# Engineering a nanobody against ComN

The target is competence protein ComN from Bacillaceae.

Target sequence: MEKHPAEIYKDHLRPFLYSKLEEFKILGYDDVEHESLWSYLIHKKWKQKKELPLHELAGHILSVKIGDFMNYATVEAFKSSNWLESDEGQEALDELLR

Starting nanobody, numbered sequentially along the chain: QVQLQESGGGLVQPGGSLRLSCAASGDVSSMLLTGWYRQSPGKQRELVATINWAMRSYHVYSVKGRFTISRENAKNAWYLQMNSLKPEDTGVYYCHAKLLNGRTSWGQGTQVTVSS

Structure prediction before any mutation:
């Protein structure tokens, strides 16, 4: 399985990840796990697998908004069903993500 | 961790109404999705309606217009108002919470029977 280009920087990016998690805690979301935030970055924010320099990756992490992360988590919650492939599943996402 | 308790089920005639309530307790921060599933005898548990942290909701086609989900974040509670009930709505109704950390919690179920 091909690794995302940003994976080589994960250790260097860790302080920025923790800083974002502290921001989420201040906003009232104190049970967001490090791996959940990393998954959002890898699969959604950096979906294109474009090679970016470390400072751009750090800036992206610091710019994450709780609402965008929560929308990603909503999509992930539906992935274990065939609903994403159906008209009904797409309608559900449209209604929940609007 | 998070415990869910349903109430409001019962026996009702076709065309009648029921209101289900779910109360969450324990470690209840950051409930991403909250909702209701149901299970008829011999069938798999299926989604009925779900409502997210921002009060946006989805109802499956078979209940749209008849059932309404709502949520009170301050009380860690959500509700299912069921109107125009049909015999096909008979089943065990489970409240459901998907936490932001990926964990899922279920209630024990409340029986809804729609019969003349």
């Amino acid at each position: 399985m091909e690794k995302h280009p940003a994976e080589i920087y994960k250790d260097h990016l860790r302080p920025f990840l923790y800083s974002k998690l502290e921001e989420f805690k201040i906003l009232g979301y104190d049970d967001v796990e490090h791996e959940s935030l990393w998954s959002y970055l890898i699969h959604k924010k950096w979906k294109q697998k474009k090679e970016l320099p470390l400072h751009e990756l750090a800036g992206h992490i610091l710019s994450v908004k709780i609402g965008d992360f929560m929308n990603y988590a909503t999509v992930e919650a539906f992935k274990s069903s065939n609903w994403l492939e159906s008209d009904e599943g797409q309608e559900a996402l449209d209604e929940l993500l609007r | 961790q998070v415990q869910l308790q349903e109430s409001g089920g019962g026996l009702v005639q076709p065309g009648g109404s029921l209101r289900l309530s779910c109360a969450a307790s324990g470690d209840v921060s950051s409930m991403l999705l909250t909702g209701w599933y149901r299970q008829s005898p011999g069938k798999q548990r299926e989604l009925v309606a779900t409502i997210n942290w921002a009060m946006r909701s989805y109802h499956v086609y078979s209940v749209k217009g008849r059932f309404t989900i709502s949520r009170e974040n301050a009380k860690n509670a959500w509700y299912l108002q069921m109107n125009s009930l049909k015999p096909e709505d008979t089943g065990v109704y489970y409240c459901h919470a998907k936490l932001l950390n990926g964990r899922t919690s279920w209630g024990q179920g409340t029986q809804v029977t729609v019969s003349s």

All structures and binding outcomes here are computer predictions, not measurements.

## CDR2 and the target's helices

The first variant changes nanobody Leu32 to Thr, Thr50 to Ile and Tyr58 to Arg. Leu32, in CDR1, rests against target Met70 and Ala73. In CDR2, Thr50 touches target Leu96, while Tyr58 hydrogen-bonds to target Glu88 and lies along Glu91, Ala92 and Glu95. Predicted binding is weaker, and no reliable pose emerges. Placing arginine near glutamates apparently does not guarantee a gain.

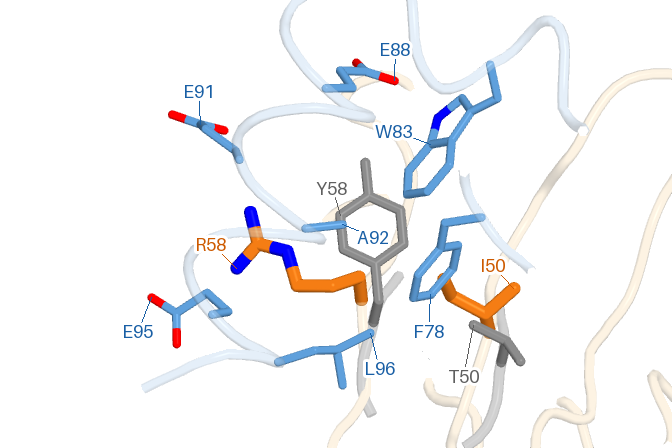
Tyr58 to Arg and Thr50 to Ile, with old side chains in gray, new ones in orange, and target residues including Glu88, Glu95 and Leu96 in blue. In every panel, a dashed line is a polar contact in that particular model; the text goes by what most predictions agree on, which may be fewer bonds.

Again from the starting design, Ser29 goes to Asn, Trp53 to Ser and Ser57 to Ala. Ser29 hydrogen-bonds to target Asp30, Trp53 covers target Met70, and Ser57 grazes target Glu95 and Leu96. The set is expected to hurt. Its placement is uncertain, but removing an aromatic ring from methionine is a plausible cost.

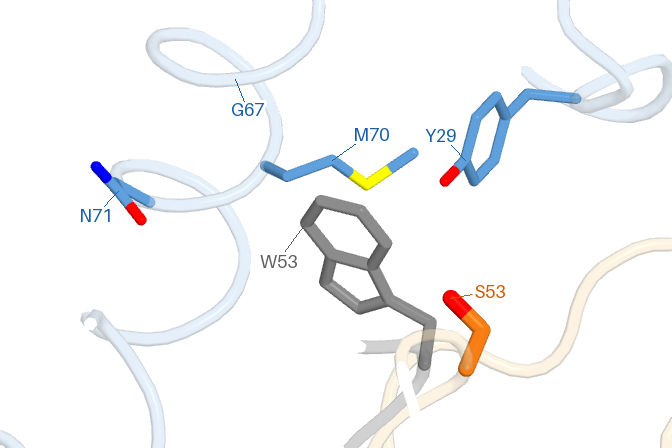
Trp53 to Ser beside target Gly67, Met70 and Asn71.

Next come Ala54 to Trp, Tyr58 to Trp and, in CDR3, Leu100 to Ile. Ala54 has no lasting partner, Tyr58 bonds to target Glu88, and Leu100 touches target Tyr29 and Met70. The result is a predicted gain, and all three carry forward. Trp54 reaches target Met70 and Arg98. Trp58 gives up the hydrogen bond but lies against target Trp83, Glu88 and Ala92, while Ile100 adds target Asp31, Val32 and Phe69. Broader nonpolar contact probably helps, though no single substitution can take the credit.

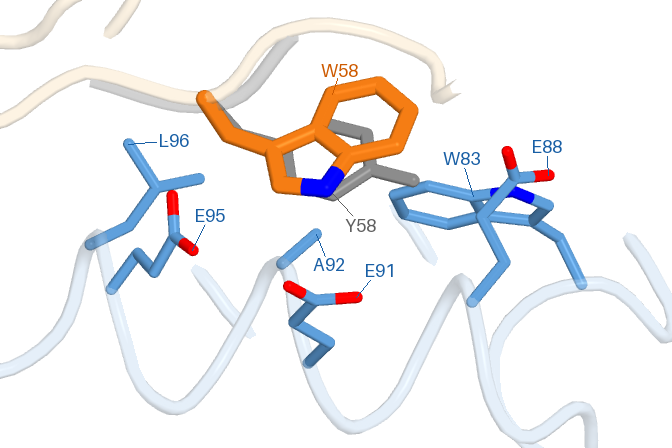
Tyr58 to Trp among target Trp83, Glu88 and Ala92.

On this background, a variant changes Leu33 to Ile, Thr50 to Gly and Asn101 to Leu. Leu33 contacts target Thr74 and Phe78, Thr50 meets target Leu96, and Asn101 sits by target Asp31 and Glu33. The predicted loss is large, with no dependable structure. Glycine may leave a gap, and leucine may suit the acidic surroundings poorly.

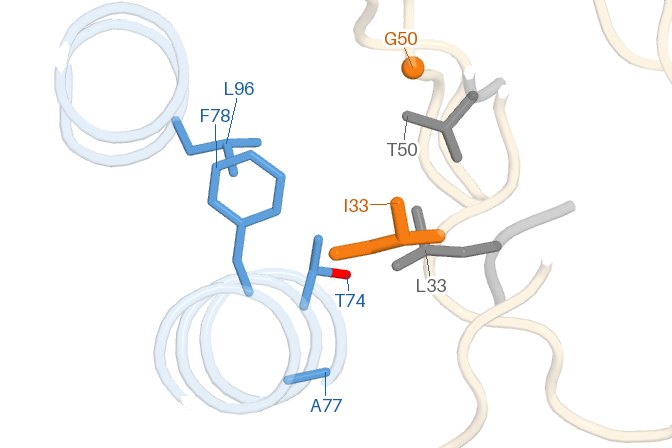
Leu33 to Ile and Thr50 to Gly near target Thr74, Phe78 and Leu96.

## CDR1 and its neighboring loops

Another variant combines Ser30 to Ile, Thr50 to Lys and Ser57 to His. Ser30 skims the target loop from Tyr29 to Asp31, Thr50 contacts target Leu96, and Ser57 brushes target Glu95 and Leu96. Predicted binding is much weaker. The geometry is unresolved, but lysine could be bringing a charge into a hydrophobic contact.

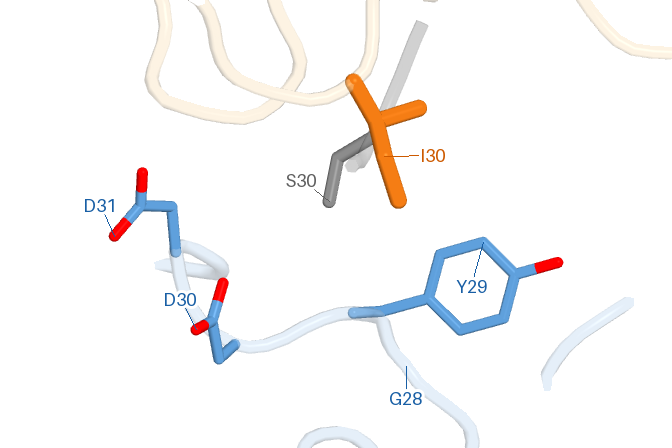
Ser30 to Ile beside target Tyr29, Asp30 and Asp31.

Leu32 to Val is then paired with Asn101 to Arg. The leucine touches target Met70 and Ala73, and the asparagine target Asp31 and Glu33. This pair is predicted to diminish binding and yields no trustworthy pose. The shorter, beta-branched valine may fit the helix poorly, although arginine could also be responsible.

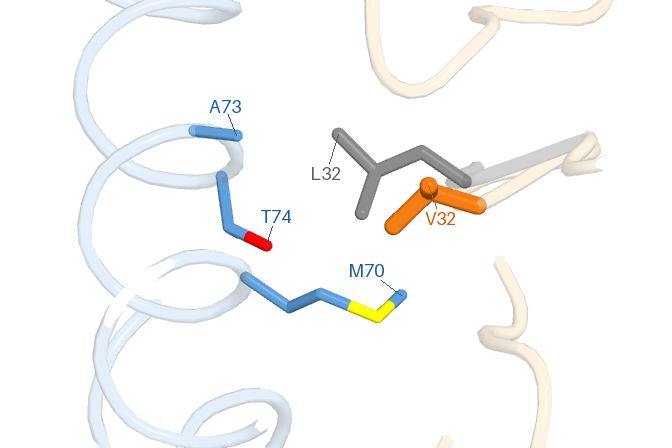
Leu32 to Val, overlaid on the earlier design's pose, with target Met70, Ala73 and Thr74.

The next substitutions are Ser30 to Ala, Asn52 to Ile and Arg56 to Asn. Ser30 only skims its target loop, whereas Asn52 and Arg56 hydrogen-bond to the target backbone at Leu96 and Leu97, respectively. A predicted loss follows. With no settled pose, disruption of those bonds is only a possible explanation.

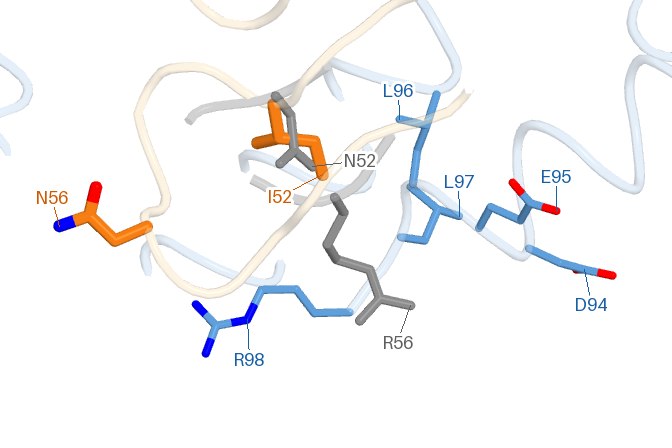
Arg56 to Asn and Asn52 to Ile, overlaid on the earlier design's pose, near target Leu96 and Leu97.

Ser29 to Lys and Ser30 to Asn replace two serines that make only glancing contact with the target loop from Gly28 to Asp31. Together they are predicted to boost binding, and both join the best design so far. Lys29 forms a salt bridge with target Asp30, and Asn30 hydrogen-bonds to the target backbone at Gly28, Asp30 and Asp31. Longer polar side chains seem to span a gap that serine leaves open.

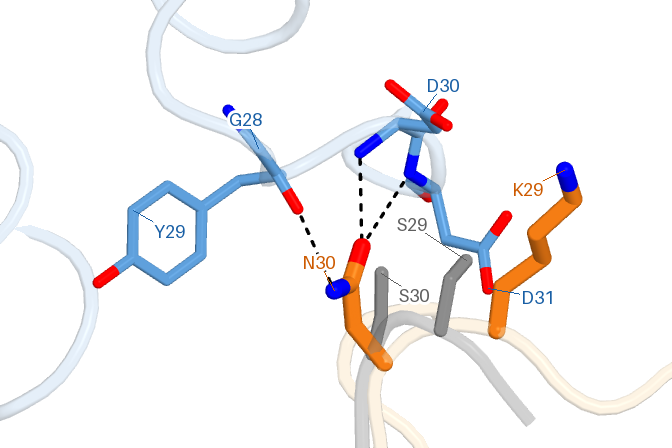
Ser29 to Lys and Ser30 to Asn along target Gly28 to Asp31.

A further variant changes Trp58 to Arg, Ile100 to Met and Asn101 to Arg. Trp58 lies on target Trp83, Glu88 and Ala92, Ile100 on target Asp31, Val32, Phe69 and Met70, and Asn101 on target Glu33. The combination is expected to hurt greatly and cannot be placed reliably. Disturbing two largely hydrophobic contacts may outweigh any added charge attraction.

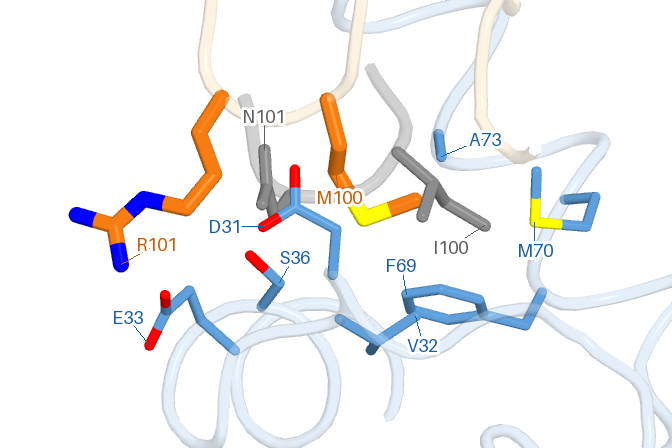
Ile100 to Met and Asn101 to Arg near target Val32, Glu33, Phe69 and Met70.

## The helix around target Thr74

Leu32 to Pro, Asn52 to Thr and Asn101 to Ser alter all three CDRs. Leu32 touches target Met70 and Ala73, Asn52 bonds to the backbone of target Leu96, and Asn101 meets target Glu33. Predicted binding is stronger, so all three are kept. The nanobody shifts: Pro32 lies against target Ala73 and Thr74, Thr52 also meets Thr74, and Ser101 makes little contact. Lys29 now bonds to the backbone of target Leu27. The benefit may come from this reseating as a whole.

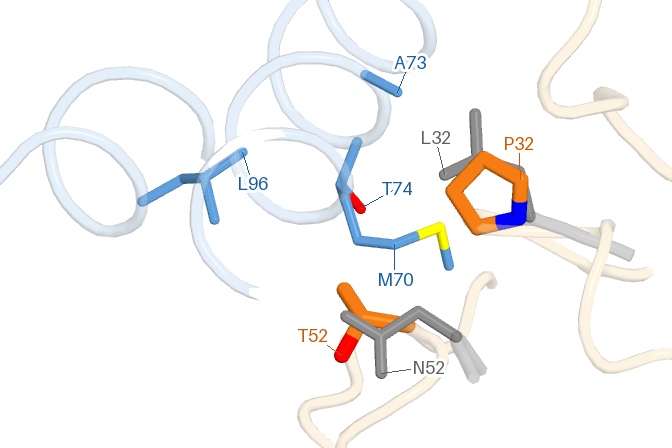
Leu32 to Pro and Asn52 to Thr with target Met70, Ala73, Thr74 and Leu96.

The following variant changes Trp54 to Ser and Lys98 to Ala. Trp54 now contacts target Asn71, Thr74 and Leu96, while Lys98, in CDR3, touches target Ala77 and hydrogen-bonds to Ser80. The pair is expected to help and is carried forward. Ser54 has no stable partner and Ala98 scarcely reaches target Ala77, but Pro32 gains target Met70 and Ile100 regains target Tyr29. The local contacts do not explain the gain; less bulk may let neighboring residues settle.

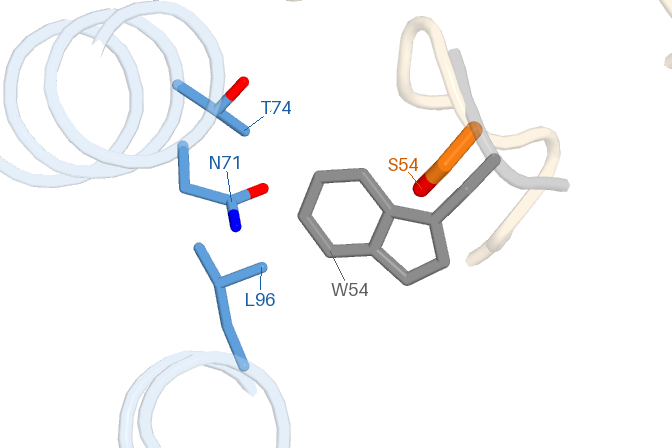
Trp54 to Ser near target Asn71, Thr74 and Leu96.

## The patch around target Trp83 and the loop around Tyr29

Pro32 to Gly is combined with Arg56 to Trp and Trp58 to Ile. Pro32 rests on target Met70, Ala73 and Thr74, and Arg56 bonds to the backbone of target Glu95. Trp58 spans target Phe78, Trp83, Ala92, Glu95 and Leu96, also hydrogen-bonding to Glu95. There is a large predicted loss and no credible pose. Glycine may loosen CDR1, and isoleucine probably cannot cover the same surface as an indole ring.

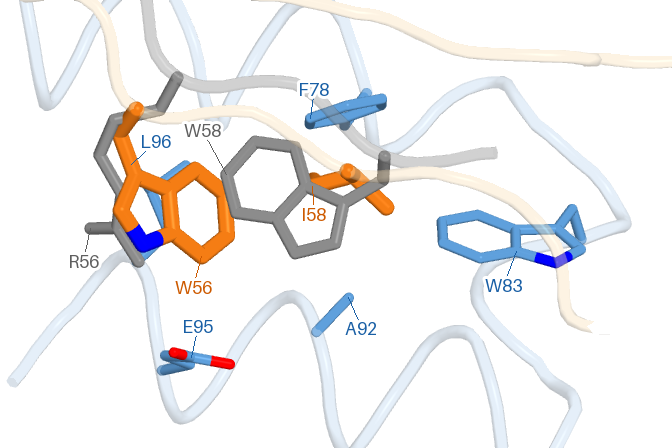
Trp58 to Ile and Arg56 to Trp with target Phe78, Trp83, Glu95 and Leu96.

Another variant makes Lys29 to Asn, Arg56 to Ser and Trp58 to Tyr. Lys29 bonds to the backbone of target Leu27 and lies along Gly28 and Tyr29, while Arg56 and Trp58 both bond to target Glu95. These substitutions are predicted to diminish binding. Asn29 bonds to the backbone of target Gly28, and Ser56 touches target Leu96. Tyr58 bonds to target Glu88 but misses Phe78 and Trp83, so the new hydrogen bonds may not repay the contacts lost.

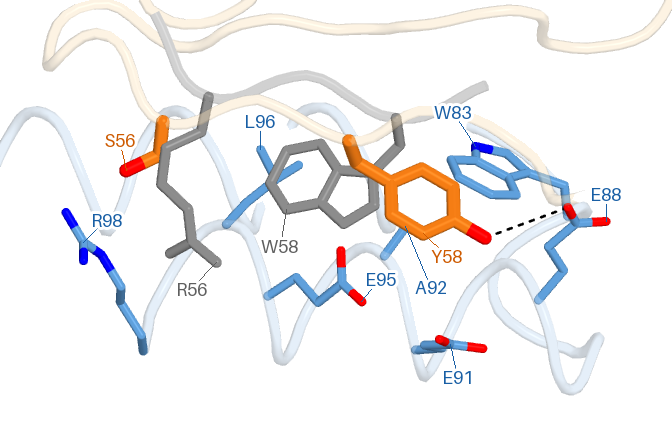
Trp58 to Tyr and Arg56 to Ser near target Trp83, Glu88, Glu95 and Leu96.

Next, Asn30 goes to Asp, Thr52 to Val and His59 to Asp. Asn30 contacts target Asp31, Thr52 contacts target Thr74, and His59 grazes target Glu88. Predicted binding is far weaker. No clear pose results, but both new carboxylates would sit near acidic target residues, making repulsion a likely cause.

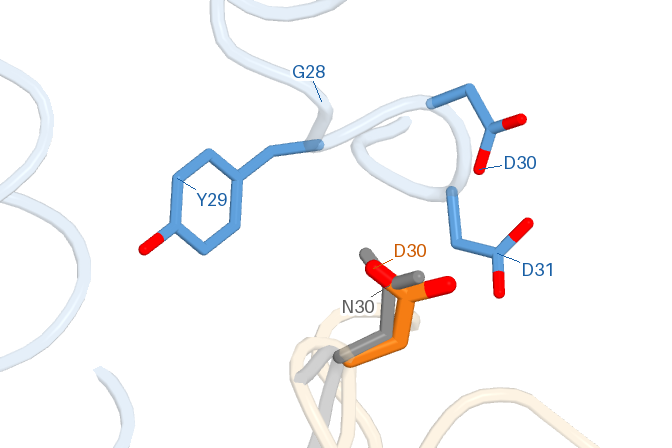
Asn30 to Asp, overlaid on the earlier design's pose, beside target Asp30 and Asp31.

Pro32 to Ala, Leu33 to Ser and Trp58 to Tyr come together. Pro32 meets target Met70, Ala73 and Thr74, Leu33 meets target Ala77 and Phe78, and Trp58 shares that phenylalanine. The variant is expected to hurt. Ala32 stays on the helix, with a backbone hydrogen bond to target Thr74, but Ser33 hardly reaches it. Tyr58 retains target Trp83 and bonds to Glu88, yet leaves Phe78. Reduced cover of this target ring may be the cost.

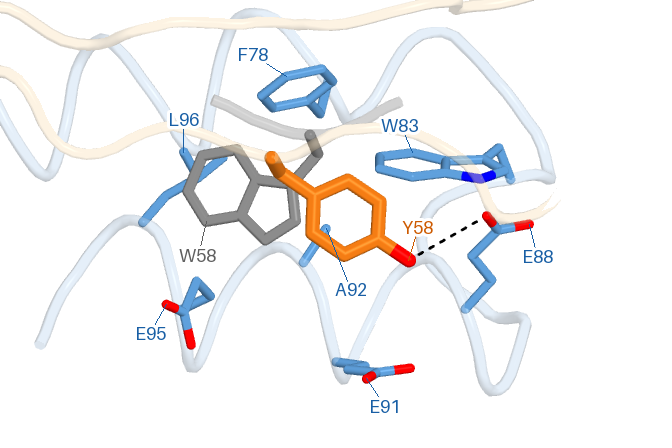
Trp58 to Tyr among target Phe78, Trp83, Glu88 and Leu96.

## Across the target's loop and helices

Asn30 to Leu, Thr50 to Tyr and Ala98 to Ile form the next variant. Asn30 touches target Asp31, Thr50 now touches target Phe78, and Ala98 brushes target Ala77. The outcome is a predicted loss. Yet Leu30 meets target Tyr29, Tyr50 reaches target Phe78 and Leu96, and Ile98 rests on target Ala77. These contacts offer no clear explanation, and show that extra packing need not help.

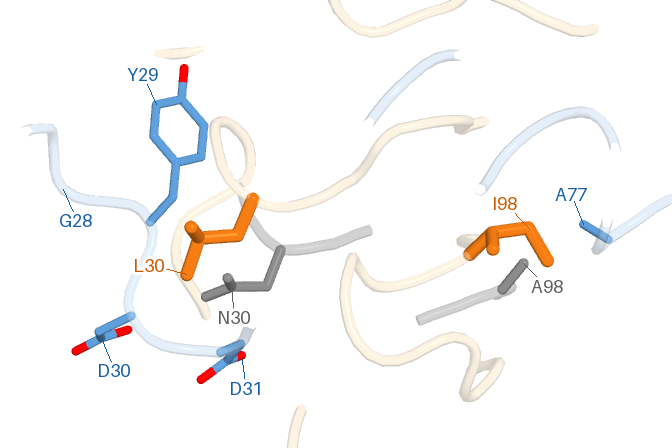
Asn30 to Leu and Ala98 to Ile with target Tyr29, Asp31 and Ala77.

A variant then changes Lys29 to Arg, Pro32 to Leu and Ile100 to Thr. Lys29 holds target Leu27 to Tyr29, Pro32 sits by target Thr74, and Ile100 nestles among target Tyr29, Asp31, Val32, Phe69 and Met70. The set is predicted to diminish binding sharply. Leu32 keeps target Met70 and Ala73, but Arg29 finds no lasting partner and Thr100 only grazes target Ser36. Vacating the hydrophobic site and releasing the loop probably both contribute.

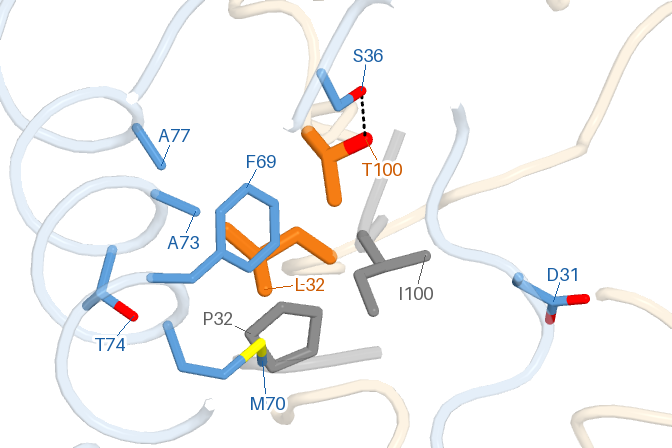
Ile100 to Thr and Pro32 to Leu near target Ser36, Phe69, Met70 and Ala73.

Lys29 to Asn and Trp58 to Tyr return, this time with nanobody Arg56 retained. The old residues contact target Leu27 to Tyr29 and the patch around target Phe78, respectively. Predicted binding is weaker than for the best design so far. Asn29 touches only target Tyr29, and Tyr58 bonds to target Glu88 while it and nanobody Thr50 lose target Phe78. The pair thus gives a loss without Arg56 to Ser, perhaps through thinner contact at both sites.

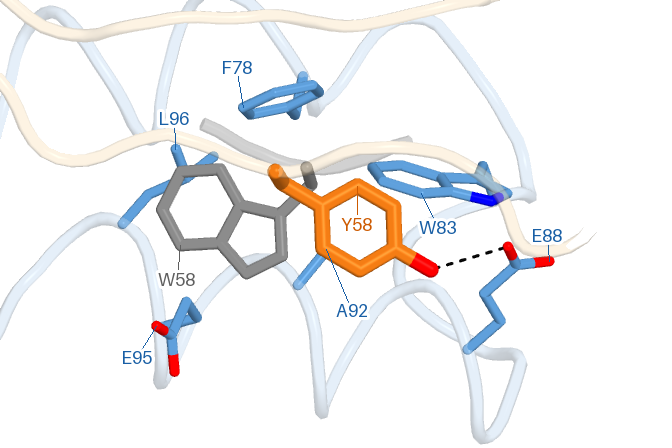
Trp58 to Tyr beside target Phe78, Trp83, Glu88 and Glu95.

Lys29 to Leu is joined by Trp53 to Lys and Ser101 to His. Lys29 bonds to the backbone of target Leu27, Trp53 covers target Gly67 and Met70, and the Ser101 backbone bonds to target Ser36. The predicted loss is large, and the pose is uncertain. Lysine may be a poor replacement for a flat ring over glycine and methionine.

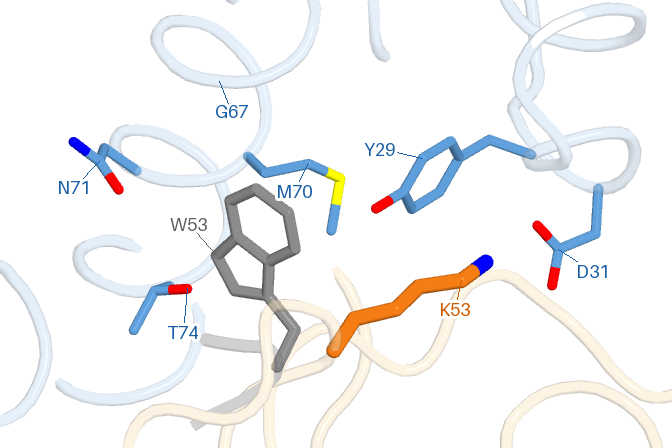
Trp53 to Lys near target Gly67, Met70 and Asn71.

## The whole interface

The best design overall carries Lys29, Asn30, Pro32, Thr52, Ser54, Trp58, Ala98, Ile100 and Ser101. Its predicted binding is far stronger than that of the starting nanobody, although confidence in the modelled interface is moderate.

Final sequence: QVQLQESGGGLVQPGGSLRLSCAASGDVKNMPLTGWYRQSPGKQRELVATITWSMRSWHVYSVKGRFTISRENAKNAWYLQMNSLKPEDTGVYYCHAALISGRTSWGQGTQVTVSS

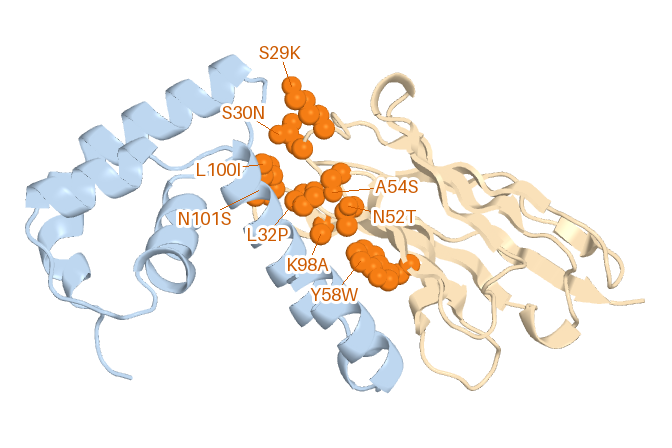
The final complex, with the target in pale blue, the nanobody in pale orange, and side chains that differ from the start as orange spheres.

The predictions favor a binder built around hydrophobic contacts. Trp58 covers target Phe78, Trp83 and Leu96, Ile100 fits among target Tyr29, Val32, Phe69 and Met70, and Trp53 lies over target Gly67 and Met70. Nanobody Pro32, Leu33, Thr50 and Thr52 line the target helix from Met70 to Phe78. At the target's acidic loop, the predictions favor lysine at nanobody position 29 and a neutral amide at 30, with small side chains elsewhere at 54, 98 and 101.

They disfavor negative charge at nanobody positions 30 and 59, replacing the tryptophans at 53 and 58, small polar residues at 33 and 100, and exchanging Thr50 for glycine or something larger. Because every variant changes several residues, these preferences are inferred from combinations and are less certain for any one position.